# Mutating an antibody Fv against a CBS domain-containing protein

The starting design was an antibody Fv modelled against a CBS domain-containing protein from the Terrabacteria group. Each chain is numbered sequentially.

Target: MLTVADIMTPNVTTIASGATVAEAIDLMQQRQIRALLVEHRSQDMPFGMVTERDIVYTVVARGHNPEKVLVQDIMRQPCISLAPHLTIQEASQVLSDTSMQRAPVVQDGRLLGVISVTDIFMRGISEPALSH

Starting design: VH: EVQLQQSGPDLVKPGASVKISCKTSGYTSKVYYMHWVKQSHGKSLEWIGGIFVIDGYASYNQKFKDKATMTVDKSSSTGYMELRSLTSEDSAVYYCTRTEFKGGYIFHMAYWGQGTLVTVSS VL: DIQMTQTTSSLSASLGDRVTITCSASQGIGGRLNWYQQKPDGTVKLLIYYADNLQSGVPSRFSGSGSGTDYSLTISNLEPEDIATYYCQQYDYSPYTFGGGTKLEIK

A model of the two together, with the target as the first chain:
């Protein structure tokens, strides 16, 4: 059975919650990525998430100055994290029930990667033989 | 509609343990956190901790980490909280609650149980 | 821990009044604040989530506002069933702390 760990994206870019949205935009554009994980000091849910869609809808559409808006003001928090040993079906159920396109993968407080609907579609639907 | 049914009141002796149950009924997603909240007589509400039902991962308010243990039985839609080494300061009403998600946001304590009175006799 | 302060512990108002209950946080919480109503019999329900969103099934006379550290709950037309204690709660940073509550009485 394929697990979250088998198909997740292990390289994850993070940003501090006190960073500005302008800094988040620069980082996302520089790295050519559509989402950042946000480091937050919460003990039980240590990460938030901010996406290009969040920025466009909550900052750009409202005419706010990205240099004056903090990531913590628009981020998705608390952000549900997934254990690396969950099955793809379990992970898909969480993403579906929460209307999330992606979630951080965390074990013992350590960030291991991100799993997305795209990861599941591209790598999680394949026959088990492909995992060899 | 979601309903949370808690076990009945408990009268216990100092030093003992008590285990409170919380059963979820009605429509329910299997993806949620169950939280536990304490209210001492005449006082505010205190968050004890929360448990993610699908994987059983529990997070505790540091104040309660040596006092409370939360578990879930996903097959029966029932969560539990055990309080140990009881003292008179543990006499309170204890609520179970559960979250509701909307757009990836967690809305803490969208649904509440009726509360369980725990009385620790001196 | 984030301290949640409701400076008014008890409030009396007349039926039909507009009532405002305030809550402040010891640091910015990004609007991650809920309001709860606790009836005298102990029943608790969520009224407002994410600072200003009305929970399904809650009368429209309830509204929330605020940002940063300062938040409020408003009841625009006080009714007899609104006798209760009102709690704010932040969910930005664990532990998820509650305010001390504001008891609303109808005179």

Heavy-chain CDR-H1 and CDR-H2 lay against a helical stretch of the target containing Gln93, Val94 and Asp97, while CDR-H3 covered the target loop running from Arg76 to Ile80. The light chain met that loop too, along with target Gln72 and a second loop from His40 to Met45.

Nothing was measured in the laboratory: all structures and outcomes were computed. Each design was compared with the reference, meaning the best design up to that point.

## Contacts around the two target loops

By the model's reckoning, heavy-chain Tyr33Phe + light-chain Arg32Tyr + Asp92Tyr was a far weaker binder than the reference. Tyr33, in CDR-H1, had packed against target Met45 and Ile80. Arg32, in CDR-L1, had hydrogen-bonded to the target's Gln72 backbone, and Asp92, in CDR-L3, had made a backbone hydrogen bond with target His40. No reliable pose emerged, leaving the cause unresolved.

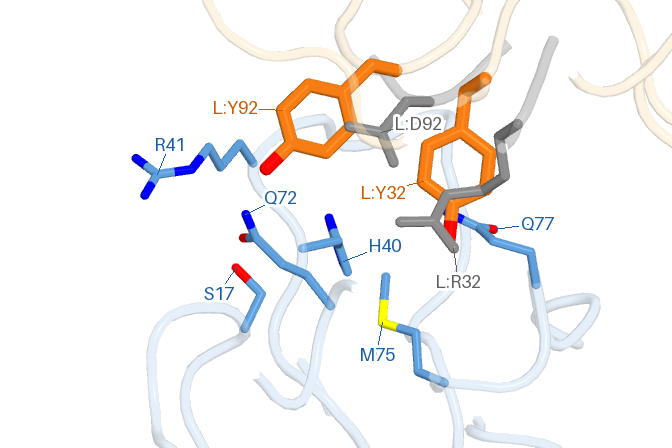
Light-chain Arg32Tyr + Asp92Tyr near target His40, Gln72 and Gln77, with old side chains gray, new ones orange and target residues blue. Here and below, any dashes link polar atoms that lie close in one sampled model; the discussion ignores those that don't recur across predictions.

With heavy-chain Tyr105Phe + light-chain Gly30Asn + Tyr93Ser, predicted binding became much worse. Tyr105, in CDR-H3, had rested on target Arg76, and Gly30, in CDR-L1, had only grazed target Gln72 and Asp73. Tyr93, in CDR-L3, had covered target His40, Arg41 and Ser42. Serine offers far less surface, but no dependable complex was available to test that explanation.

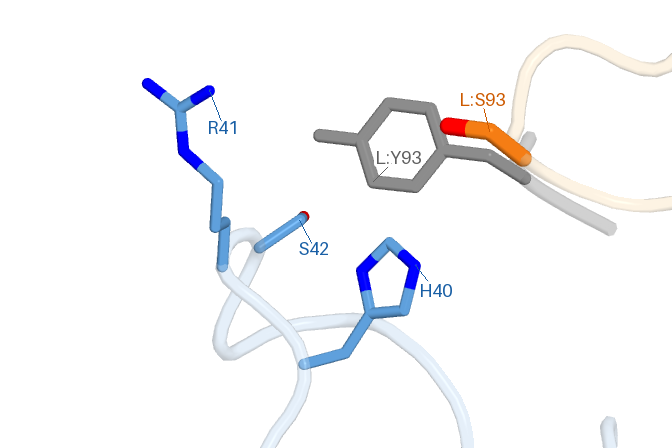
Light-chain Tyr93Ser beside target His40, Arg41 and Ser42.

Following heavy-chain Tyr105Phe + light-chain Arg32Tyr + Asp92Tyr, the target was expected to be bound far less well. Again the Fv found no convincing placement. Both designs containing this light-chain pair had exchanged two charged side chains for bulky rings and fared badly, which cast suspicion on the pair without separating its members.

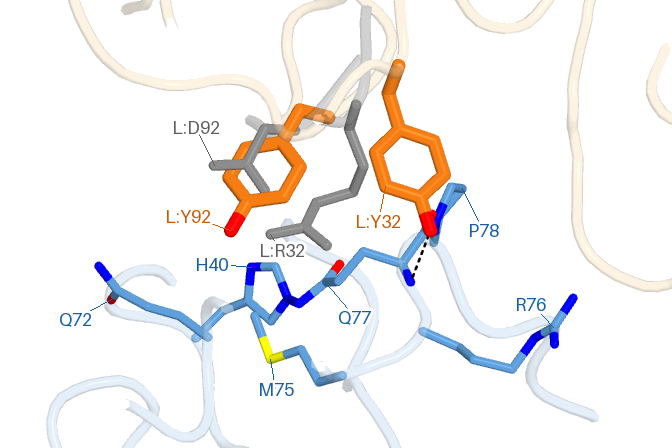
Light-chain Arg32Tyr + Asp92Tyr near target His40, Gln72, Gln77 and Pro78.

The heavy-chain mutant Asp55Ile + Ser59Arg + His108Val was predicted to be strongly affinity-reducing. In CDR-H2, Asp55 had brushed target Ala83 and Ser59 had lain against target Asp44; in CDR-H3, His108 had packed on target Pro78. An arginine might in principle pair with Asp44, but the model offered no trustworthy pose to support this.

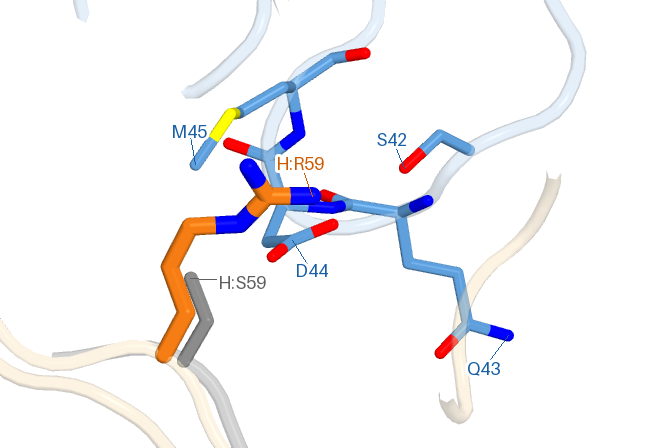
Heavy-chain Ser59Arg, laid onto the earlier design's pose, near target Gln43, Asp44 and Met45.

Light-chain Arg32Pro + Tyr93Trp + Tyr96Trp gave a far weaker binder in the model, with no settled pose. Proline could not supply Arg32's hydrogen bond to the target backbone. The tryptophans enlarged two CDR-L3 rings, and one removed the hydroxyl of Tyr96, a residue that had hydrogen-bonded to target Asp44. Lost bonds and crowding were both plausible causes.

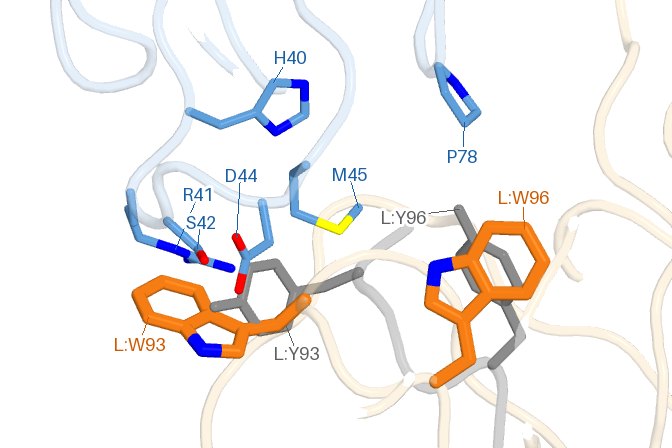
Light-chain Tyr93Trp + Tyr96Trp near target His40, Arg41, Asp44 and Met45.

## The heavy-chain loops and neighbouring light-chain sites

When heavy-chain Tyr33Phe + Phe101Ile + Tyr105Phe was introduced, predicted binding improved, and this design became the reference. The mutated residues themselves touched less: Phe33 only skimmed target Ile80, Phe105 had no persistent contact, and Ile101, in CDR-H3, exchanged target Ile80 and Thr98 for Asp97. However, the pose shifted, bringing heavy-chain Asp55 against target Ala83 and Leu86, and heavy-chain Phe107 against target Pro78. The benefit probably lay in this reseating, which could not be assigned to one mutation.

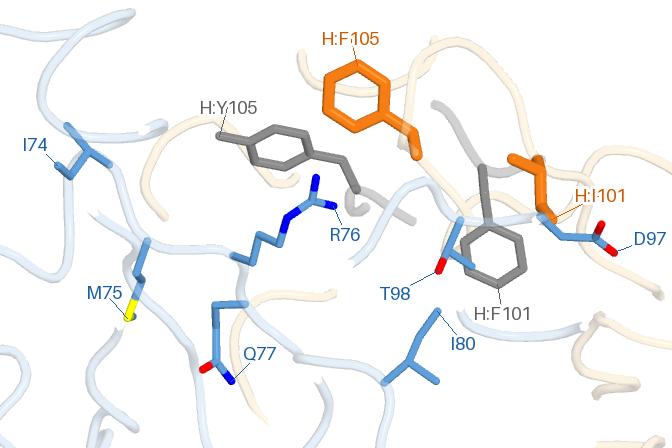
Heavy-chain Phe101Ile + Tyr105Phe near target Arg76, Ile80, Asp97 and Thr98.

After heavy-chain Asp55Ser + light-chain Arg32Tyr + Pro95Ser, the target was predicted to be held much more weakly, and the pose was uncertain. Asp55 had been packing on target Ala83 and Leu86, with a backbone hydrogen bond to His85, while Arg32 still reached target Gln72. Pro95, in CDR-L3, had no lasting contact, so the other two mutations were the more obvious suspects.

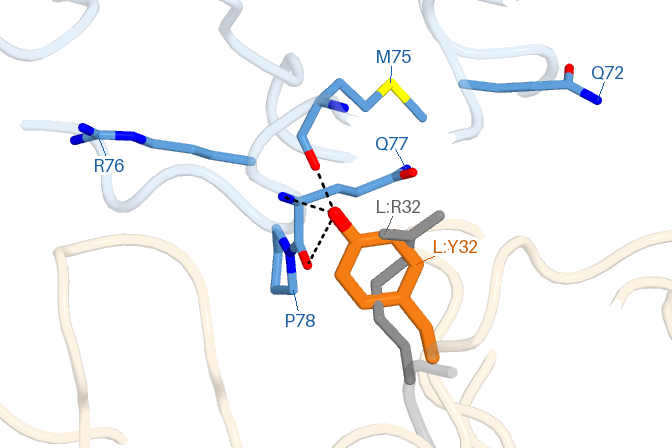
Light-chain Arg32Tyr near target Gln72, Met75 and Gln77.

The mutant carrying heavy-chain Ile106Tyr + Phe107Tyr + light-chain Tyr93Glu was computed to be strongly affinity-reducing. Glu93 formed a salt bridge with target Arg41 and stayed against Met45. In CDR-H3, however, residue 106 moved from target Ile80 to Pro78, and residue 107 lost its hold on both. This nonpolar patch may have suited a plain phenyl ring better than a hydroxylated one, and the new salt bridge did not rescue the design.

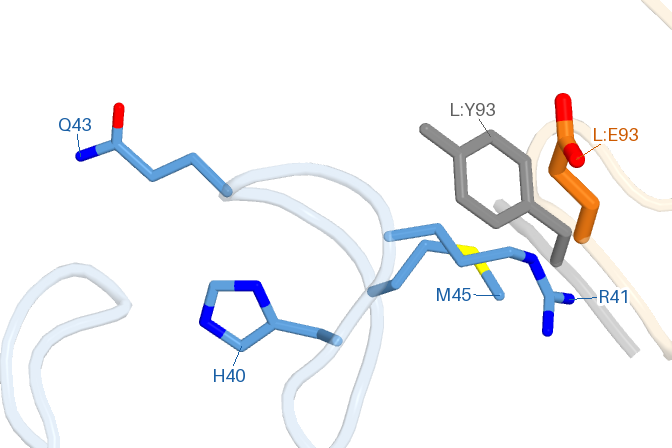
Light-chain Tyr93Glu near target His40, Arg41 and Met45.

## The light-chain edge and the CDR-H1 contact

By the model's estimate, heavy-chain Tyr57Thr + light-chain Arg32Tyr + Tyr93Ser was a weaker binder than the reference. Tyr32 packed on target Gln77 and Pro78 but lacked arginine's hydrogen bond to the Gln72 backbone. Ser93 left target Arg41, and Thr57, in CDR-H2, gave up a marginal contact. As the pose shifted, heavy-chain Ile54 and Asp55 lost target Glu90 and Leu86 respectively, losses that new packing elsewhere apparently did not offset.

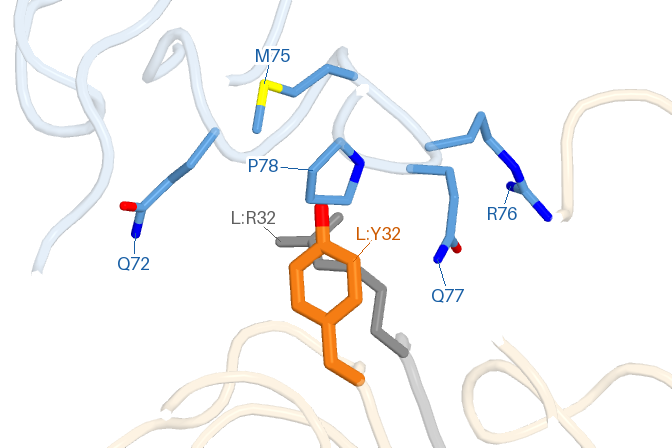
Light-chain Arg32Tyr beside target Gln72, Gln77 and Pro78.

For light-chain Arg32Tyr + Asp92Tyr + Tyr93Ser, computed binding fell sharply. Asp92 had hydrogen-bonded to target His40 and Gln77 and formed a salt bridge with Arg41; Tyr92 engaged only Arg41, through packing and a hydrogen bond. Tyr32 again traded a backbone bond for packing, and Ser93 made only glancing contacts. The Fv shifted and heavy-chain Phe107 left target Ile80, suggesting that light-chain changes could unsettle the nonpolar centre.

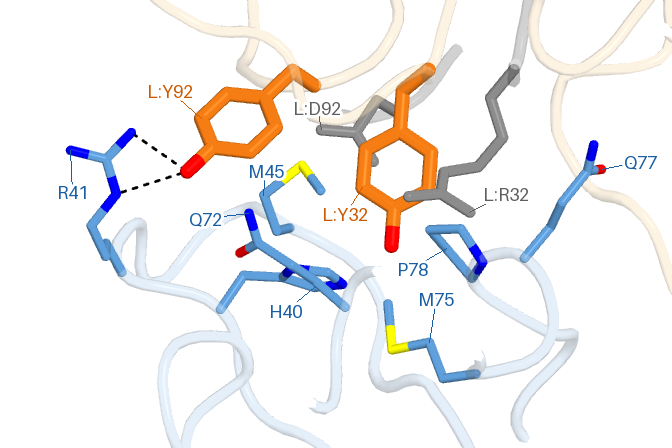
Light-chain Arg32Tyr + Asp92Tyr near target His40, Arg41, Met75 and Pro78.

Following light-chain Arg32Tyr + Tyr93Ser + Tyr96Phe, the target was expected to be bound far more poorly. Tyr96 had been packing on target Pro78, a role phenylalanine could seemingly fill. With no credible pose, the effect of removing its hydroxyl could not be separated from the losses of the Arg32 side chain and the Tyr93 ring.

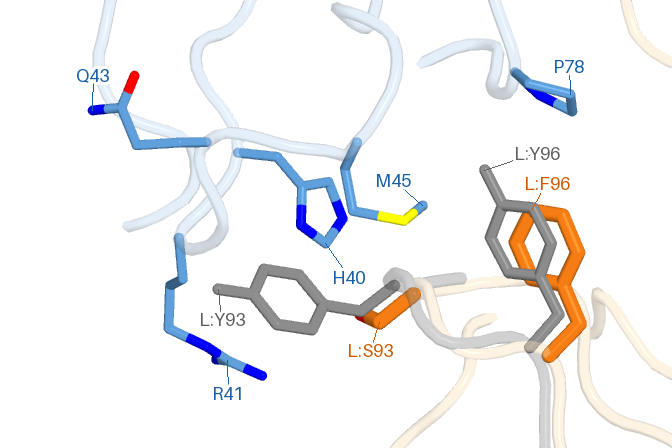
Light-chain Tyr93Ser + Tyr96Phe near target Arg41, Met45 and Pro78.

Heavy-chain Val31His + light-chain Gly28Met + Tyr96Leu was classed by the model as strongly affinity-reducing, again without a reliable pose. Val31, in CDR-H1, had fitted against target Gln93, Val94 and Asp97, where a larger, polar histidine may have been awkward. Leucine removed the ring lying on target Pro78, and methionine added bulk at a CDR-L1 site that had just grazed target Arg41.

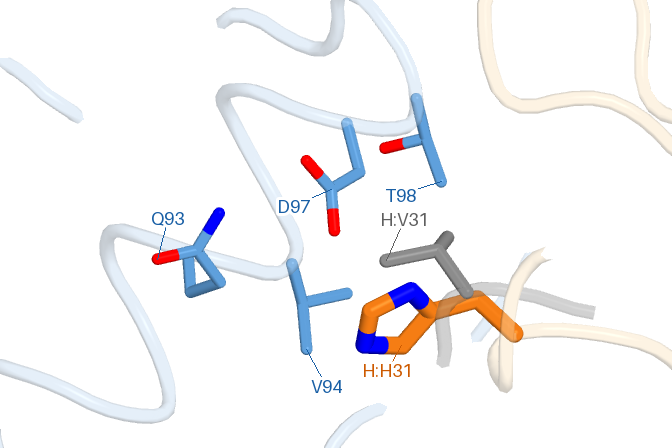
Heavy-chain Val31His against target Gln93, Val94, Asp97 and Thr98.

## The target backbone and the helical face

In the model, heavy-chain Gly103Asp + light-chain Asp92Tyr + Pro95Ser was a stronger binder, and it became the reference. Gly103, in CDR-H3, had made no consistent contact, whereas Asp103 formed a backbone hydrogen bond with target Arg76. In the shifted pose, heavy-chain Gly104 also bonded backbone to backbone with target Ile80. Tyr92 surrendered the polar contacts with target His40 and Arg41 but packed on Met45, Met75 and Gln77, keeping its backbone bond to Gln77. Ser95 remained out of contact. Tyrosine at 92 was therefore acceptable here, perhaps because light-chain Arg32 was retained.

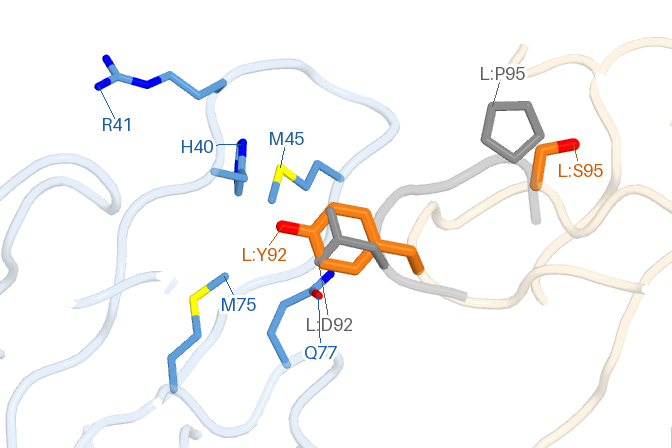
Light-chain Asp92Tyr + Pro95Ser near target Arg41, Met45, Met75 and Gln77.

With heavy-chain Tyr57Thr + light-chain Gly30Asn + Tyr93Ser, predicted binding got better, and all three mutations were carried into the reference. Asn30 hydrogen-bonded to the target's Gln72 backbone, which glycine had not done, and heavy-chain Asp55 regained its backbone bond to target His85. Thr57 only brushed target Ala83, and Ser93 loosened the former packing on target Asp44 and Met45. Each mutation had appeared in a poorer design before, so their value seemed to depend on their companions and the pose.

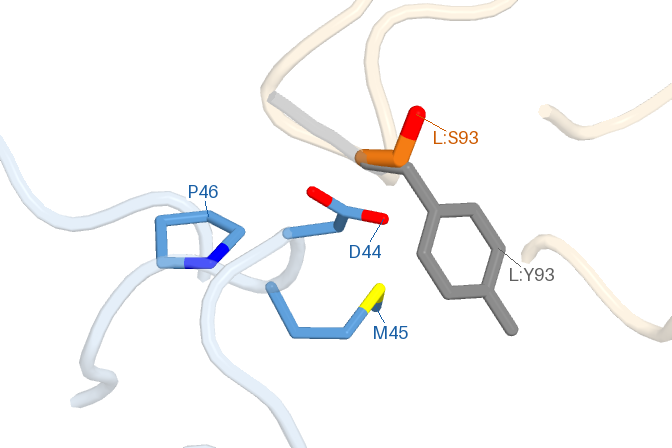
Light-chain Tyr93Ser beside target Asp44, Met45 and Pro46.

After heavy-chain Ile101Pro + light-chain Arg32His + Ser93Val, the target was predicted to be bound less well. Pro101 added target Asp97 to its Thr98 contact, and Val93 packed on target Met45. Arg32 had by now been bonding to the backbones of target Met75 and Gln77, and the shorter histidine kept only the Gln77 bond. Heavy-chain Asp103 and Gly104 lost their backbone bonds to target Arg76 and Ile80, possibly because proline constrained CDR-H3. Extra packing apparently did not replace these bonds.

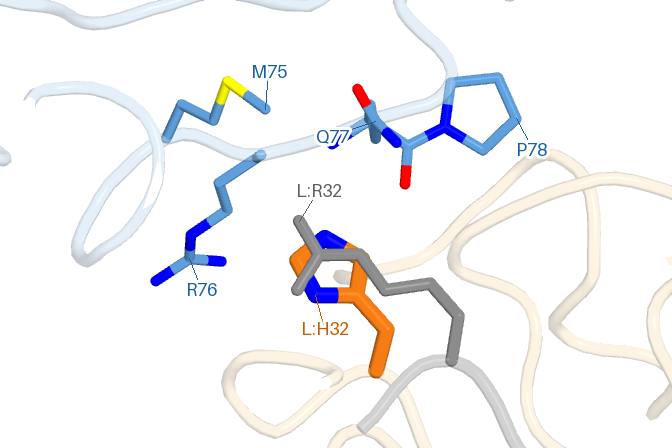
Light-chain Arg32His beside target Met75, Arg76, Gln77 and Pro78.

The mutant with heavy-chain Ile54Phe + Asp103Lys + light-chain Tyr91Ile was predicted to be strongly affinity-reducing. In CDR-H2, Phe54 extended isoleucine's contacts with target Glu90 and Val94 to Leu86 and Gln93, but may have displaced its neighbours: heavy-chain Val31 lost target Gln93, and Asp55 lost Ala83 and His85. Lys103 forfeited backbone bonds with target Arg76 and Thr98 and put a positive charge where aspartate had approached that arginine. Ile91, in CDR-L3, no longer reached target Pro78.

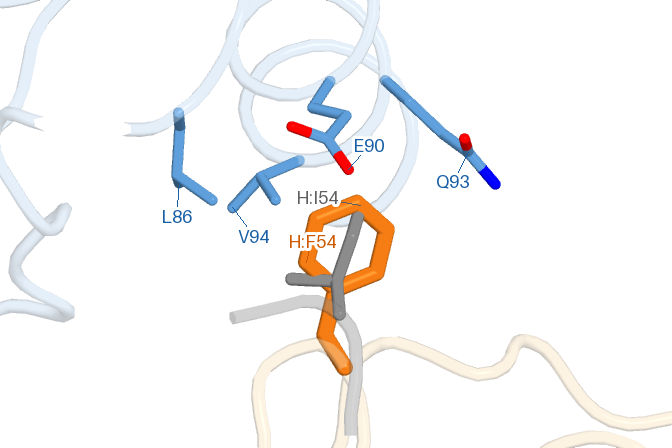
Heavy-chain Ile54Phe against target Leu86, Glu90, Gln93 and Val94.

## What the target favored

The best design combined heavy-chain Tyr33Phe + Tyr57Thr + Phe101Ile + Gly103Asp + Tyr105Phe with light-chain Gly30Asn + Asp92Tyr + Tyr93Ser + Pro95Ser. It was predicted to bind far better than the starting design, with a confidently modelled interface.

Its sequence: VH: EVQLQQSGPDLVKPGASVKISCKTSGYTSKVYFMHWVKQSHGKSLEWIGGIFVIDGTASYNQKFKDKATMTVDKSSSTGYMELRSLTSEDSAVYYCTRTEIKDGFIFHMAYWGQGTLVTVSS VL: DIQMTQTTSSLSASLGDRVTITCSASQGINGRLNWYQQKPDGTVKLLIYYADNLQSGVPSRFSGSGSGTDYSLTISNLEPEDIATYYCQQYYSSSYTFGGGTKLEIK

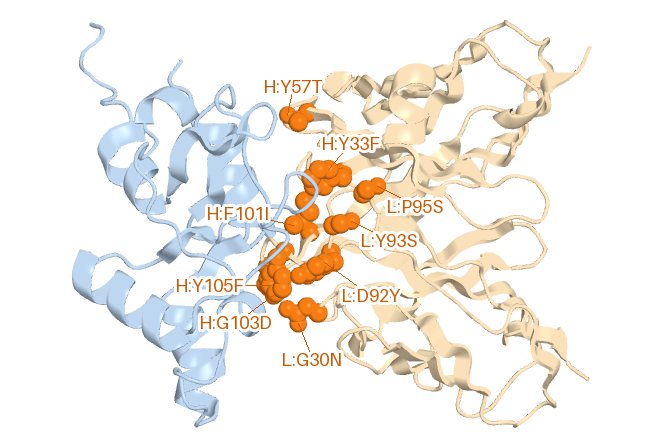
The whole complex, with the target pale blue, the binder pale orange and side chains that differ from the start as orange spheres.

The predictions favored a nonpolar centre, with heavy-chain Phe33, Phe52 and Phe107 on target Ile80, and Phe107 and light-chain Tyr91 on Pro78. Against the helix, they favored compact, branched side chains at heavy-chain Val31, Ile54 and Ile101, flanked by a hydrogen bond from heavy-chain Ser29 to target Asp97 and a salt bridge from framework Lys74 to target Glu90. Light-chain Tyr92 provided an aromatic surface for target Met45 and Gln77, while position 93 could be small.

Around that centre, the predictions favored hydrogen bonds involving backbone atoms. Light-chain Asn30 reached target Gln72, Arg32 reached Met75 and Gln77, and Ser94 reached Asp44. Heavy-chain Asp103 and Gly104 engaged target Arg76, Ile80 and Thr98, and Asp55 engaged His85.

Every design that replaced light-chain Arg32 or Tyr96 fared worse in the model, as did those with larger residues at heavy-chain 31 or 54, tyrosines at 106 and 107, proline at 101 or lysine at 103. Because mutations always came in groups, these were cautions about combinations. Overall, the predictions weighed against gaining local packing at the expense of the hydrogen bonds to the target's backbone.